Researcher: The target is a DUF3876 domain-containing protein from Alistipes: MCRRNNEYPIPASHLYFRMSEIAGRWCSREGSPEVRIYHNEARRAGGYHVAFAYDAKTVLRRPLRQMWGLCYFDLWGRIGLSYDHERDVLTLAGYGDYYRAEE

The starting nanobody, numbered sequentially, is: EVQLVESGGGLVQPGGSLRLSCAASGFTFSDYNLGWFRQAPGQEREFVALIYADDGSTDYEDSAKGRFTISRDNAKNTVYLQMNSLKPEDTGVYFCAAKDKDLPPLPKNVYWGQGTQVTVSS

Predicted structure:
């Protein structure tokens, strides 16, 4: 089927999900940094966040935001998220597809 | 070769100010997004501020907003971080970072400086 009709790679249905559905650890099969999506219970910075495990010393954290049905965070540009419920695959623009890691 | 050299760190009292500089060479400066990150001992490296090549727009970590200002001078190949109203929580090594605006944001595409120490102590 046409997931890429004229370079439109993400089906619209993959943009509609709750952040709670994507919580957890996610691994790339293409060498992108491991990510963890979690609810930050710090009193000032509450809400969902993404953490990138670039290496053992470098973990970058950014809040997840949602506007107009788009889930994203800002790091070196706006990084959109999409989620395929059927395959349980999370996709981060620029980083590729991610698969759940055993916790 | 690509070099990012930070300067301007030091010891300052709470409420004080510092201006960090990062001199860049080895790439076309105007094509790169630039940023500042910081790391306290035993802590993860944290995002502080970014400035974008295309439009000069900026992004800040919530704790830095209103106190820190990132800027760039393309003629001098230099990015700056003006830090005001400094707090002990701002203590750490501050790193300059650069990524070609047209490359994916993968770790291999980000250049880092060696860092400059900022200490805010009562």
């Amino acid at each position: 089927m046409c997931r890429r009709n004229n370079e439109y790679p993400i089906p619209a249905s993959h943009l509609y999900f709750r952040m709670s559905e994507i919580a957890g650890r996610w691994c790339s099969r293409e060498g992108s940094p491991e990510v963890r999506i979690y609810h930050n219970e710090a009193r000032r910075a509450g809400g969902y966040h993404v953490a990138f495990a670039y290496d053992a010393k470098t973990v970058l954290r950014r809040p997840l935001r949602q506007m107009w049905g788009l889930c994203y965070f800002d790091l070196w540009g706006r990084i959109g998220l999409s989620y395929d419920h059927e395959r349980d695959v999370l996709t981060l623009a620029g980083y590729g597809d991610y698969y759940r890691a055993e916790e | 070769e690509v070099q990012l050299v930070e300067s301007g760190g030091g010891l300052v009292q709470p409420g004080g100010s510092l201006r960090l500089s990062c001199a860049a060479s080895g790439f076309t400066f105007s094509d790169y997004n630039l940023g500042w990150f910081r790391q306290a001992p035993g802590q993860e490296r944290e995002f502080v501020a970014l400035i974008y090549a295309d439009d000069g727009s900026t992004d800040y970590e919530d704790s830095a907003k209103g106190r820190f200002t990132i800027s760039r001078d393309n003629a001098k190949n230099t990015v700056y971080l003006q830090m005001n109203s400094l707090k002990p929580e701002d203590t750490g090594v501050y790193f300059c970072a650069a990524k070609d605006k047209d490359l994916p944001p993968l770790p291999k595409n980000v250049y880092w400086g060696q860092g400059t120490q900022v200490t805010v102590s009562s």

Modeller: All structures and binding outcomes here are computed rather than measured.

Researcher: What does K99E/P107G/V110G do in the binder's CDR3?

Modeller: It ranks far worse than the start. Originally, K99 and V110 touch target W76, and P107 rests against target P33 and Y54. The mutant cannot be placed reliably. The glycines may remove needed nonpolar surface, but their effect is inseparable from the charge reversal.

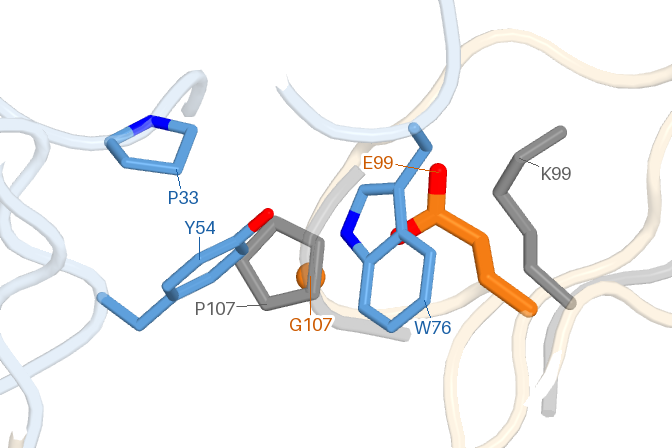
P107G and K99E near target P33, Y54 and W76, with old side chains gray, new ones orange and target residues blue. The close-ups each come from a single predicted structure, whose polar contacts are dashed; the description keeps to bonds found in a majority of the models.

Researcher: What about N33H/L34M/D54S, across CDR1 and CDR2?

Modeller: It ranks about the same, so the start stays. Histidine meets target W76 as asparagine does, position 34 only grazes that ring, and position 54 has no lasting partner. Binder L50 loses its contact with target L75.

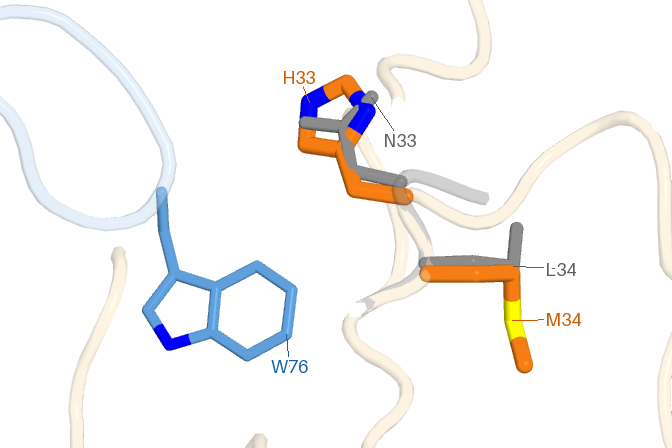
N33H and L34M beside target W76.

Researcher: And D59N/K99R/P104N?

Modeller: This is a poorer predicted binder. D59 in CDR2 forms a salt bridge with target R62, which neutral asparagine cannot keep. That may be the cost, but the mutant's pose is uncertain, and it also alters K99 against target W76 and P104 near target G94.

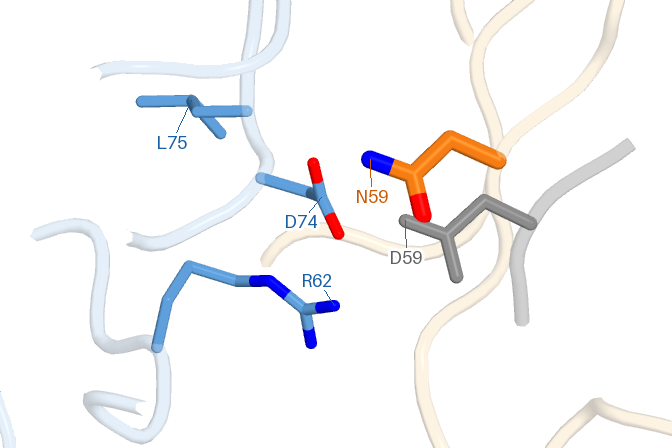
D59N with target R62, D74 and L75.

Researcher: How does P107W fare alone?

Modeller: It is predicted to bind much more weakly. Compact proline sits against target P33 and Y54, whereas no dependable complex emerges with tryptophan. Perhaps the loop, as it stands, cannot accommodate so large a ring.

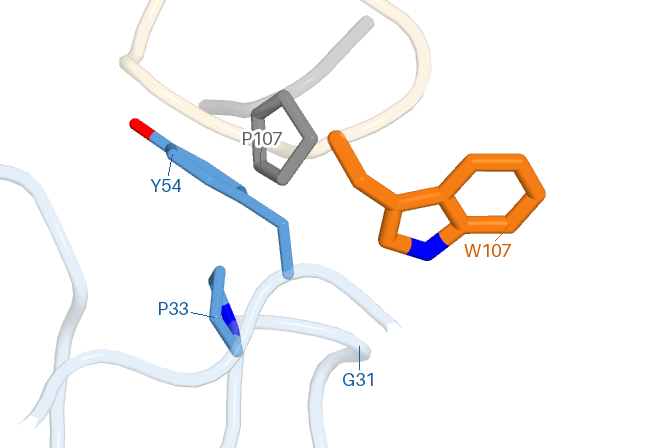
P107W with target G31, P33 and Y54.

Researcher: What comes of D59A/A97Y/L106H?

Modeller: It underperforms badly in silico. Alanine cannot bridge to target R62, tyrosine may crowd target W76 where small A97 fits, and histidine replaces a nonpolar neighbour of target Y95. Without a trustworthy pose, all three remain suspects.

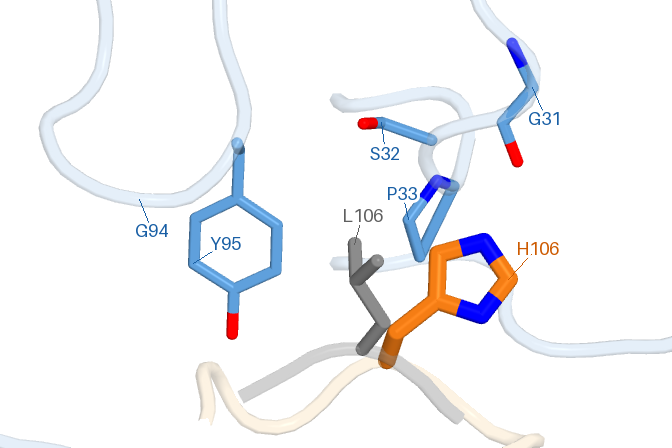
L106H, laid onto the earlier design's pose, near target G31, S32, P33, G94 and Y95.

Researcher: And L50M in CDR2?

Modeller: Predicted binding is essentially unchanged, and the start remains the running best. Methionine, similarly sized and also hydrophobic, covers target L75 and W76 as leucine does.

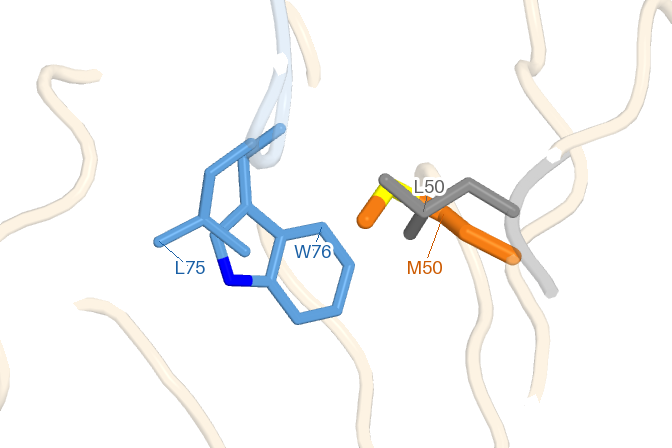
L50M beside target L75 and W76.

Researcher: What about N33I/L50M/V110I?

Modeller: It is expected to be a stronger binder and becomes the running best. I33 offers target W76 a nonpolar surface in place of an amide, M50 keeps leucine's contacts, and the longer I110 reaches target Y54 as well as W76. Since L50M alone is neutral, the isoleucines plausibly contribute, though neither is isolated.

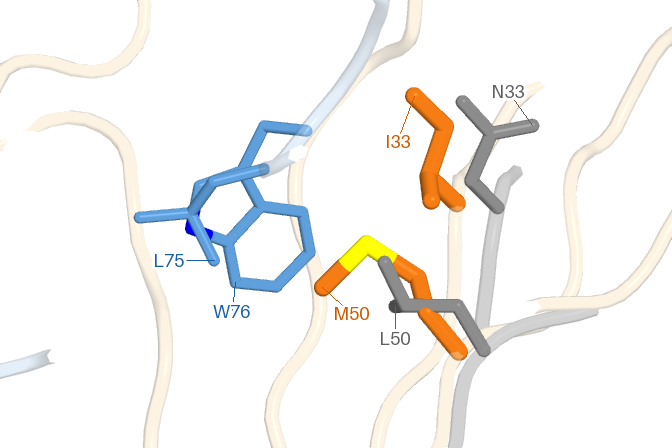
L50M and N33I with target L75 and W76.

Researcher: On that background, what does P105G do?

Modeller: It is predicted to bind more tightly and is carried forward. In the running best, P105 touches target W76 and Y95, and its backbone hydrogen-bonds to target Y54. Glycine gives up the packing but hydrogen-bonds to both tyrosines, while binder L106 gains contact with target Y95. Removing the proline ring may let CDR3 settle more favorably.

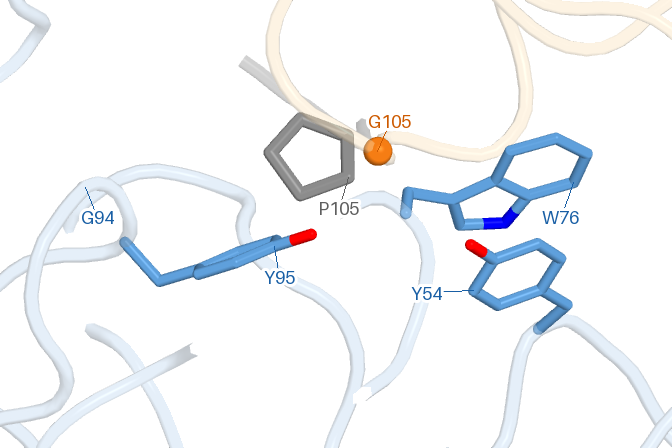
P105G among target Y54, W76, G94 and Y95.

Researcher: And P104I next door?

Modeller: The ranking hardly moves, so P104 stays. Isoleucine lies against target G94 and Y95, which proline only skims. The contacts don't explain why that brings no gain.

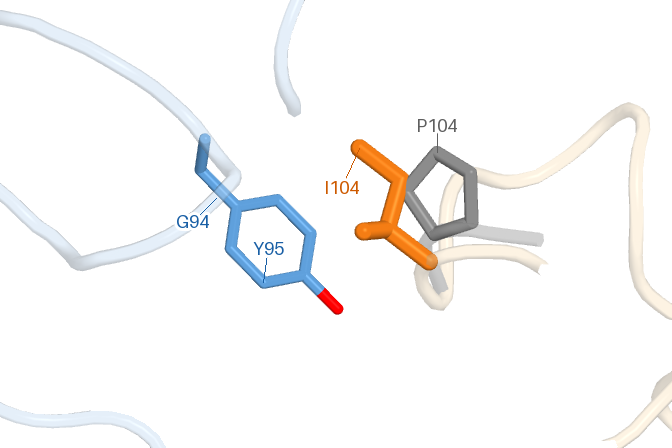
P104I beside target G94 and Y95.

Researcher: How does I33L/D59R/L103A compare?

Modeller: It ranks far worse. L33 still meets target W76, and position 103 has no stable contact either way. R59, however, loses the bridge to target R62 and only brushes target D74. Binder Y52 loses its contact with target W76 and its hydrogen bond to the G77 backbone, and binder L106 leaves target S32. A new hydrogen bond from binder Q39 to the target's K57 backbone evidently doesn't compensate. The charge reversal is the likeliest cause, though unproven.

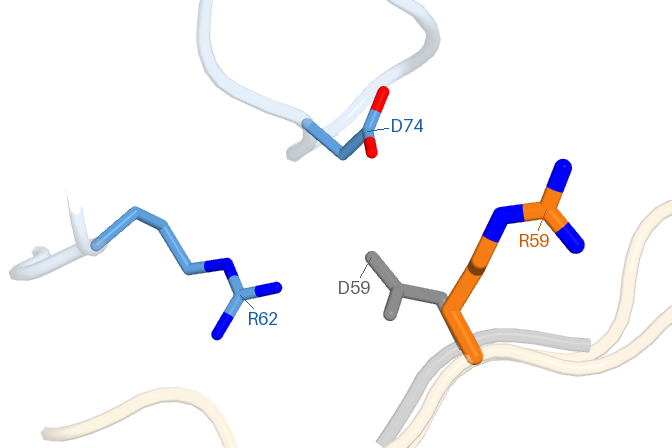
D59R with target R62 and D74.

Researcher: What does P107W do in the current running best?

Modeller: Here it outperforms in silico and is kept. Tryptophan retains proline's contact with target Y54 and trades target P33 for T58. The same mutation ranks far worse in the starting design, so context matters. G105 may give the loop freedom to seat the ring, but N33I/L50M/V110I also separates the two backgrounds.

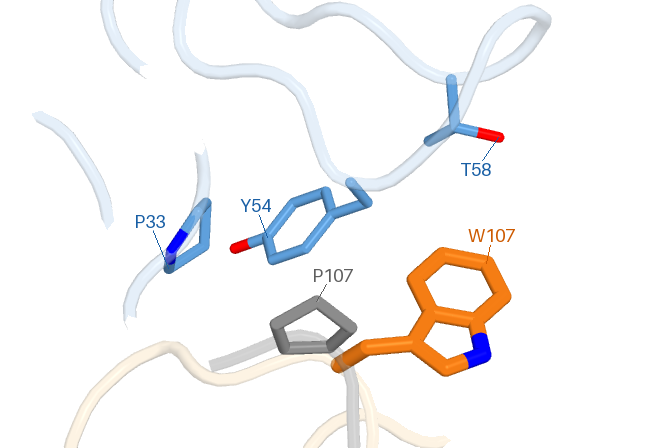
P107W with target P33, Y54 and T58.

Researcher: And Y52H/D59L/G105Y?

Modeller: That is expected to be a much weaker binder. It replaces the tyrosine that hydrogen-bonds to target G77, removes the acid facing target R62, and adds bulk where the binder's backbone meets target Y54 and Y95. Any of these could hurt, and the mutant's placement is too uncertain to say which.

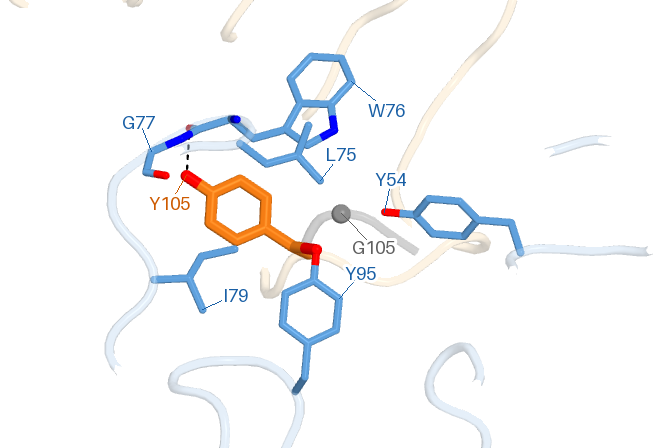
G105Y among target Y54, L75, W76, G77, I79 and Y95.

Researcher: What about I33V in CDR1?

Modeller: It ranks level with the running best, so I33 stays. Valine still touches target W76, suggesting that a smaller branched side chain suffices.

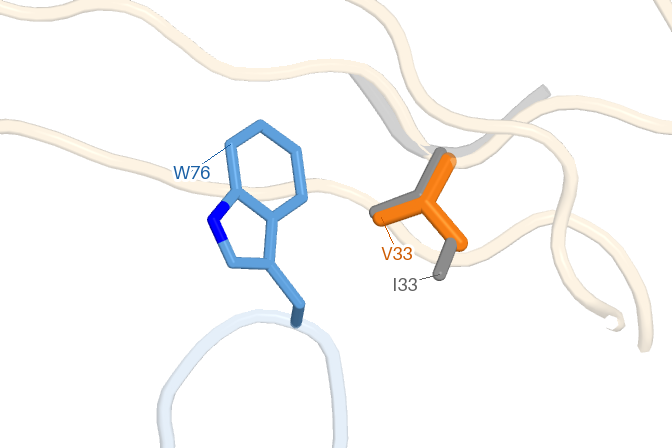
I33V beside target W76.

Researcher: How does D59H/L106I/I110S fare?

Modeller: It is a far poorer predicted binder. No reliable pose shows why, but histidine lacks the negative charge that suits target R62, and serine withdraws nonpolar surface from target Y54 and W76. Isoleucine also reshapes the side chain facing target P33 and Y95.

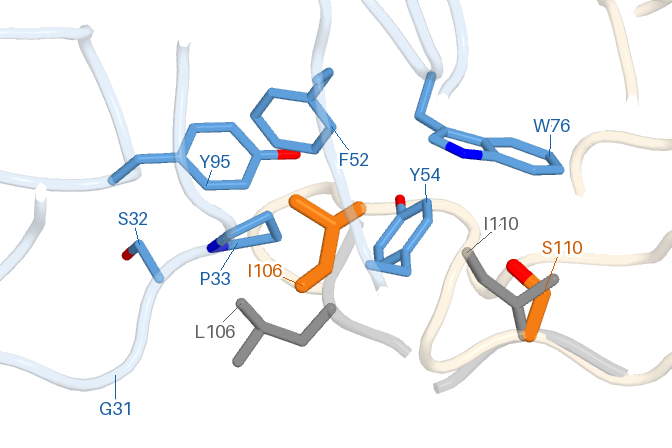
L106I and I110S, laid onto the earlier design's pose, near target P33, F52, Y54, W76 and Y95.

Researcher: And I110L alone?

Modeller: It is predicted to bind about equally well, and I110 is retained. Leucine also spans target Y54 and W76, so the exact branching seems unimportant here.

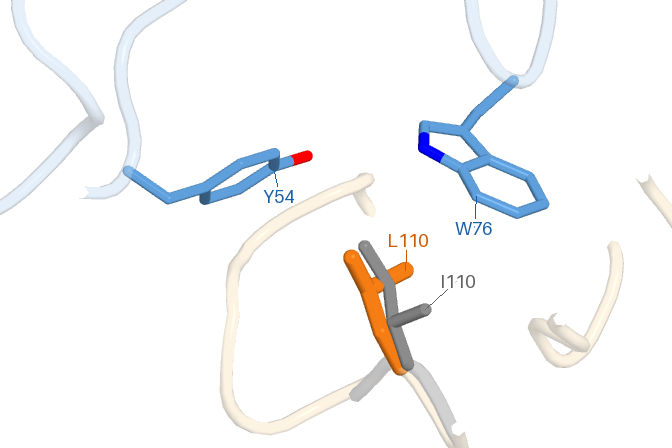
I110L with target Y54 and W76.

Researcher: What does I33Y/M50W/D59Y do?

Modeller: It is predicted to bind far more weakly. I33 and M50 both adjoin target W76, so larger rings may overcrowd it, while tyrosine cannot form the salt bridge to target R62. Both are inferences, since the mutant has no convincing modelled placement.

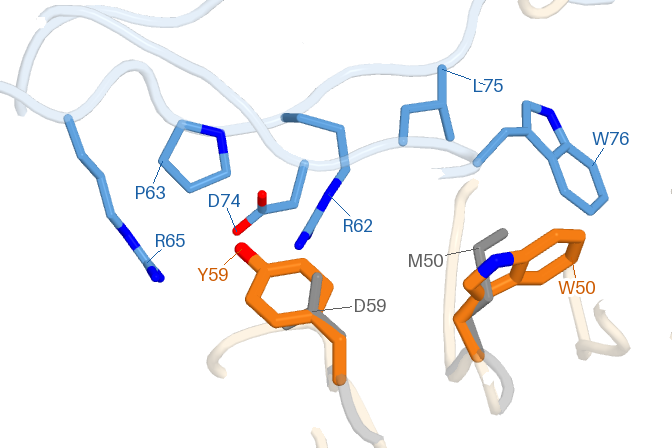
D59Y and M50W, laid onto the earlier design's pose, near target R62, R65, D74, L75 and W76.

Researcher: And W107N?

Modeller: It ranks worse, so W107 stays. Asparagine still touches target Y54 but no longer reaches T58, probably because a small amide cannot cover the same surface as tryptophan.

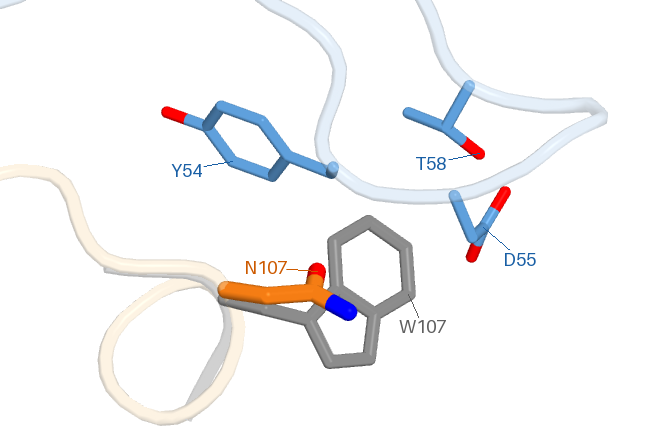
W107N with target Y54, D55 and T58.

Researcher: Which design is best overall?

Modeller: The one carrying N33I/L50M/P105G/P107W/V110I ranks far better than the start, with moderate confidence in its predicted interface. Its sequence is: EVQLVESGGGLVQPGGSLRLSCAASGFTFSDYILGWFRQAPGQEREFVAMIYADDGSTDYEDSAKGRFTISRDNAKNTVYLQMNSLKPEDTGVYFCAAKDKDLPGLWKNIYWGQGTQVTVSS

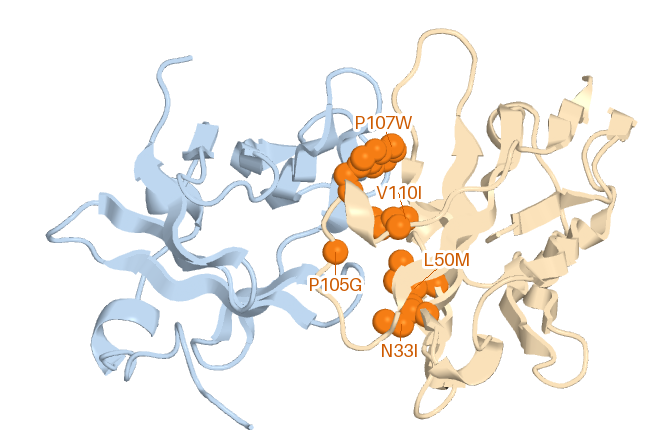
The whole final complex, with the target pale blue, the binder pale orange and side chains that differ from the start as orange spheres.

Researcher: What does this target want from a binder?

Modeller: The predictions favor a largely nonpolar surround for target W76, supplied by binder I33, F37, M50, Y52, A97, K99 and I110. Medium-sized hydrophobic side chains suit positions 33, 50 and 110, with some latitude in shape. In CDR3, they favor glycine at 105, hydrogen-bonding through its backbone to target Y54 and Y95, with L106 against target P33 and Y95. Tryptophan at 107 helps, but only on the already mutated background.

They also favor keeping binder Y52 by the target's G77 backbone and binder D59 opposite target R62. Every mutant replacing D59 ranks worse, although none changes it alone. In the final model, framework E44 and D62 add salt bridges to target R61 and R65, respectively, but their importance is untested. The predictions disfavor combinations that remove the acid at 59, crowd target W76 with large rings, or strip the hydrophobic side chain from 110.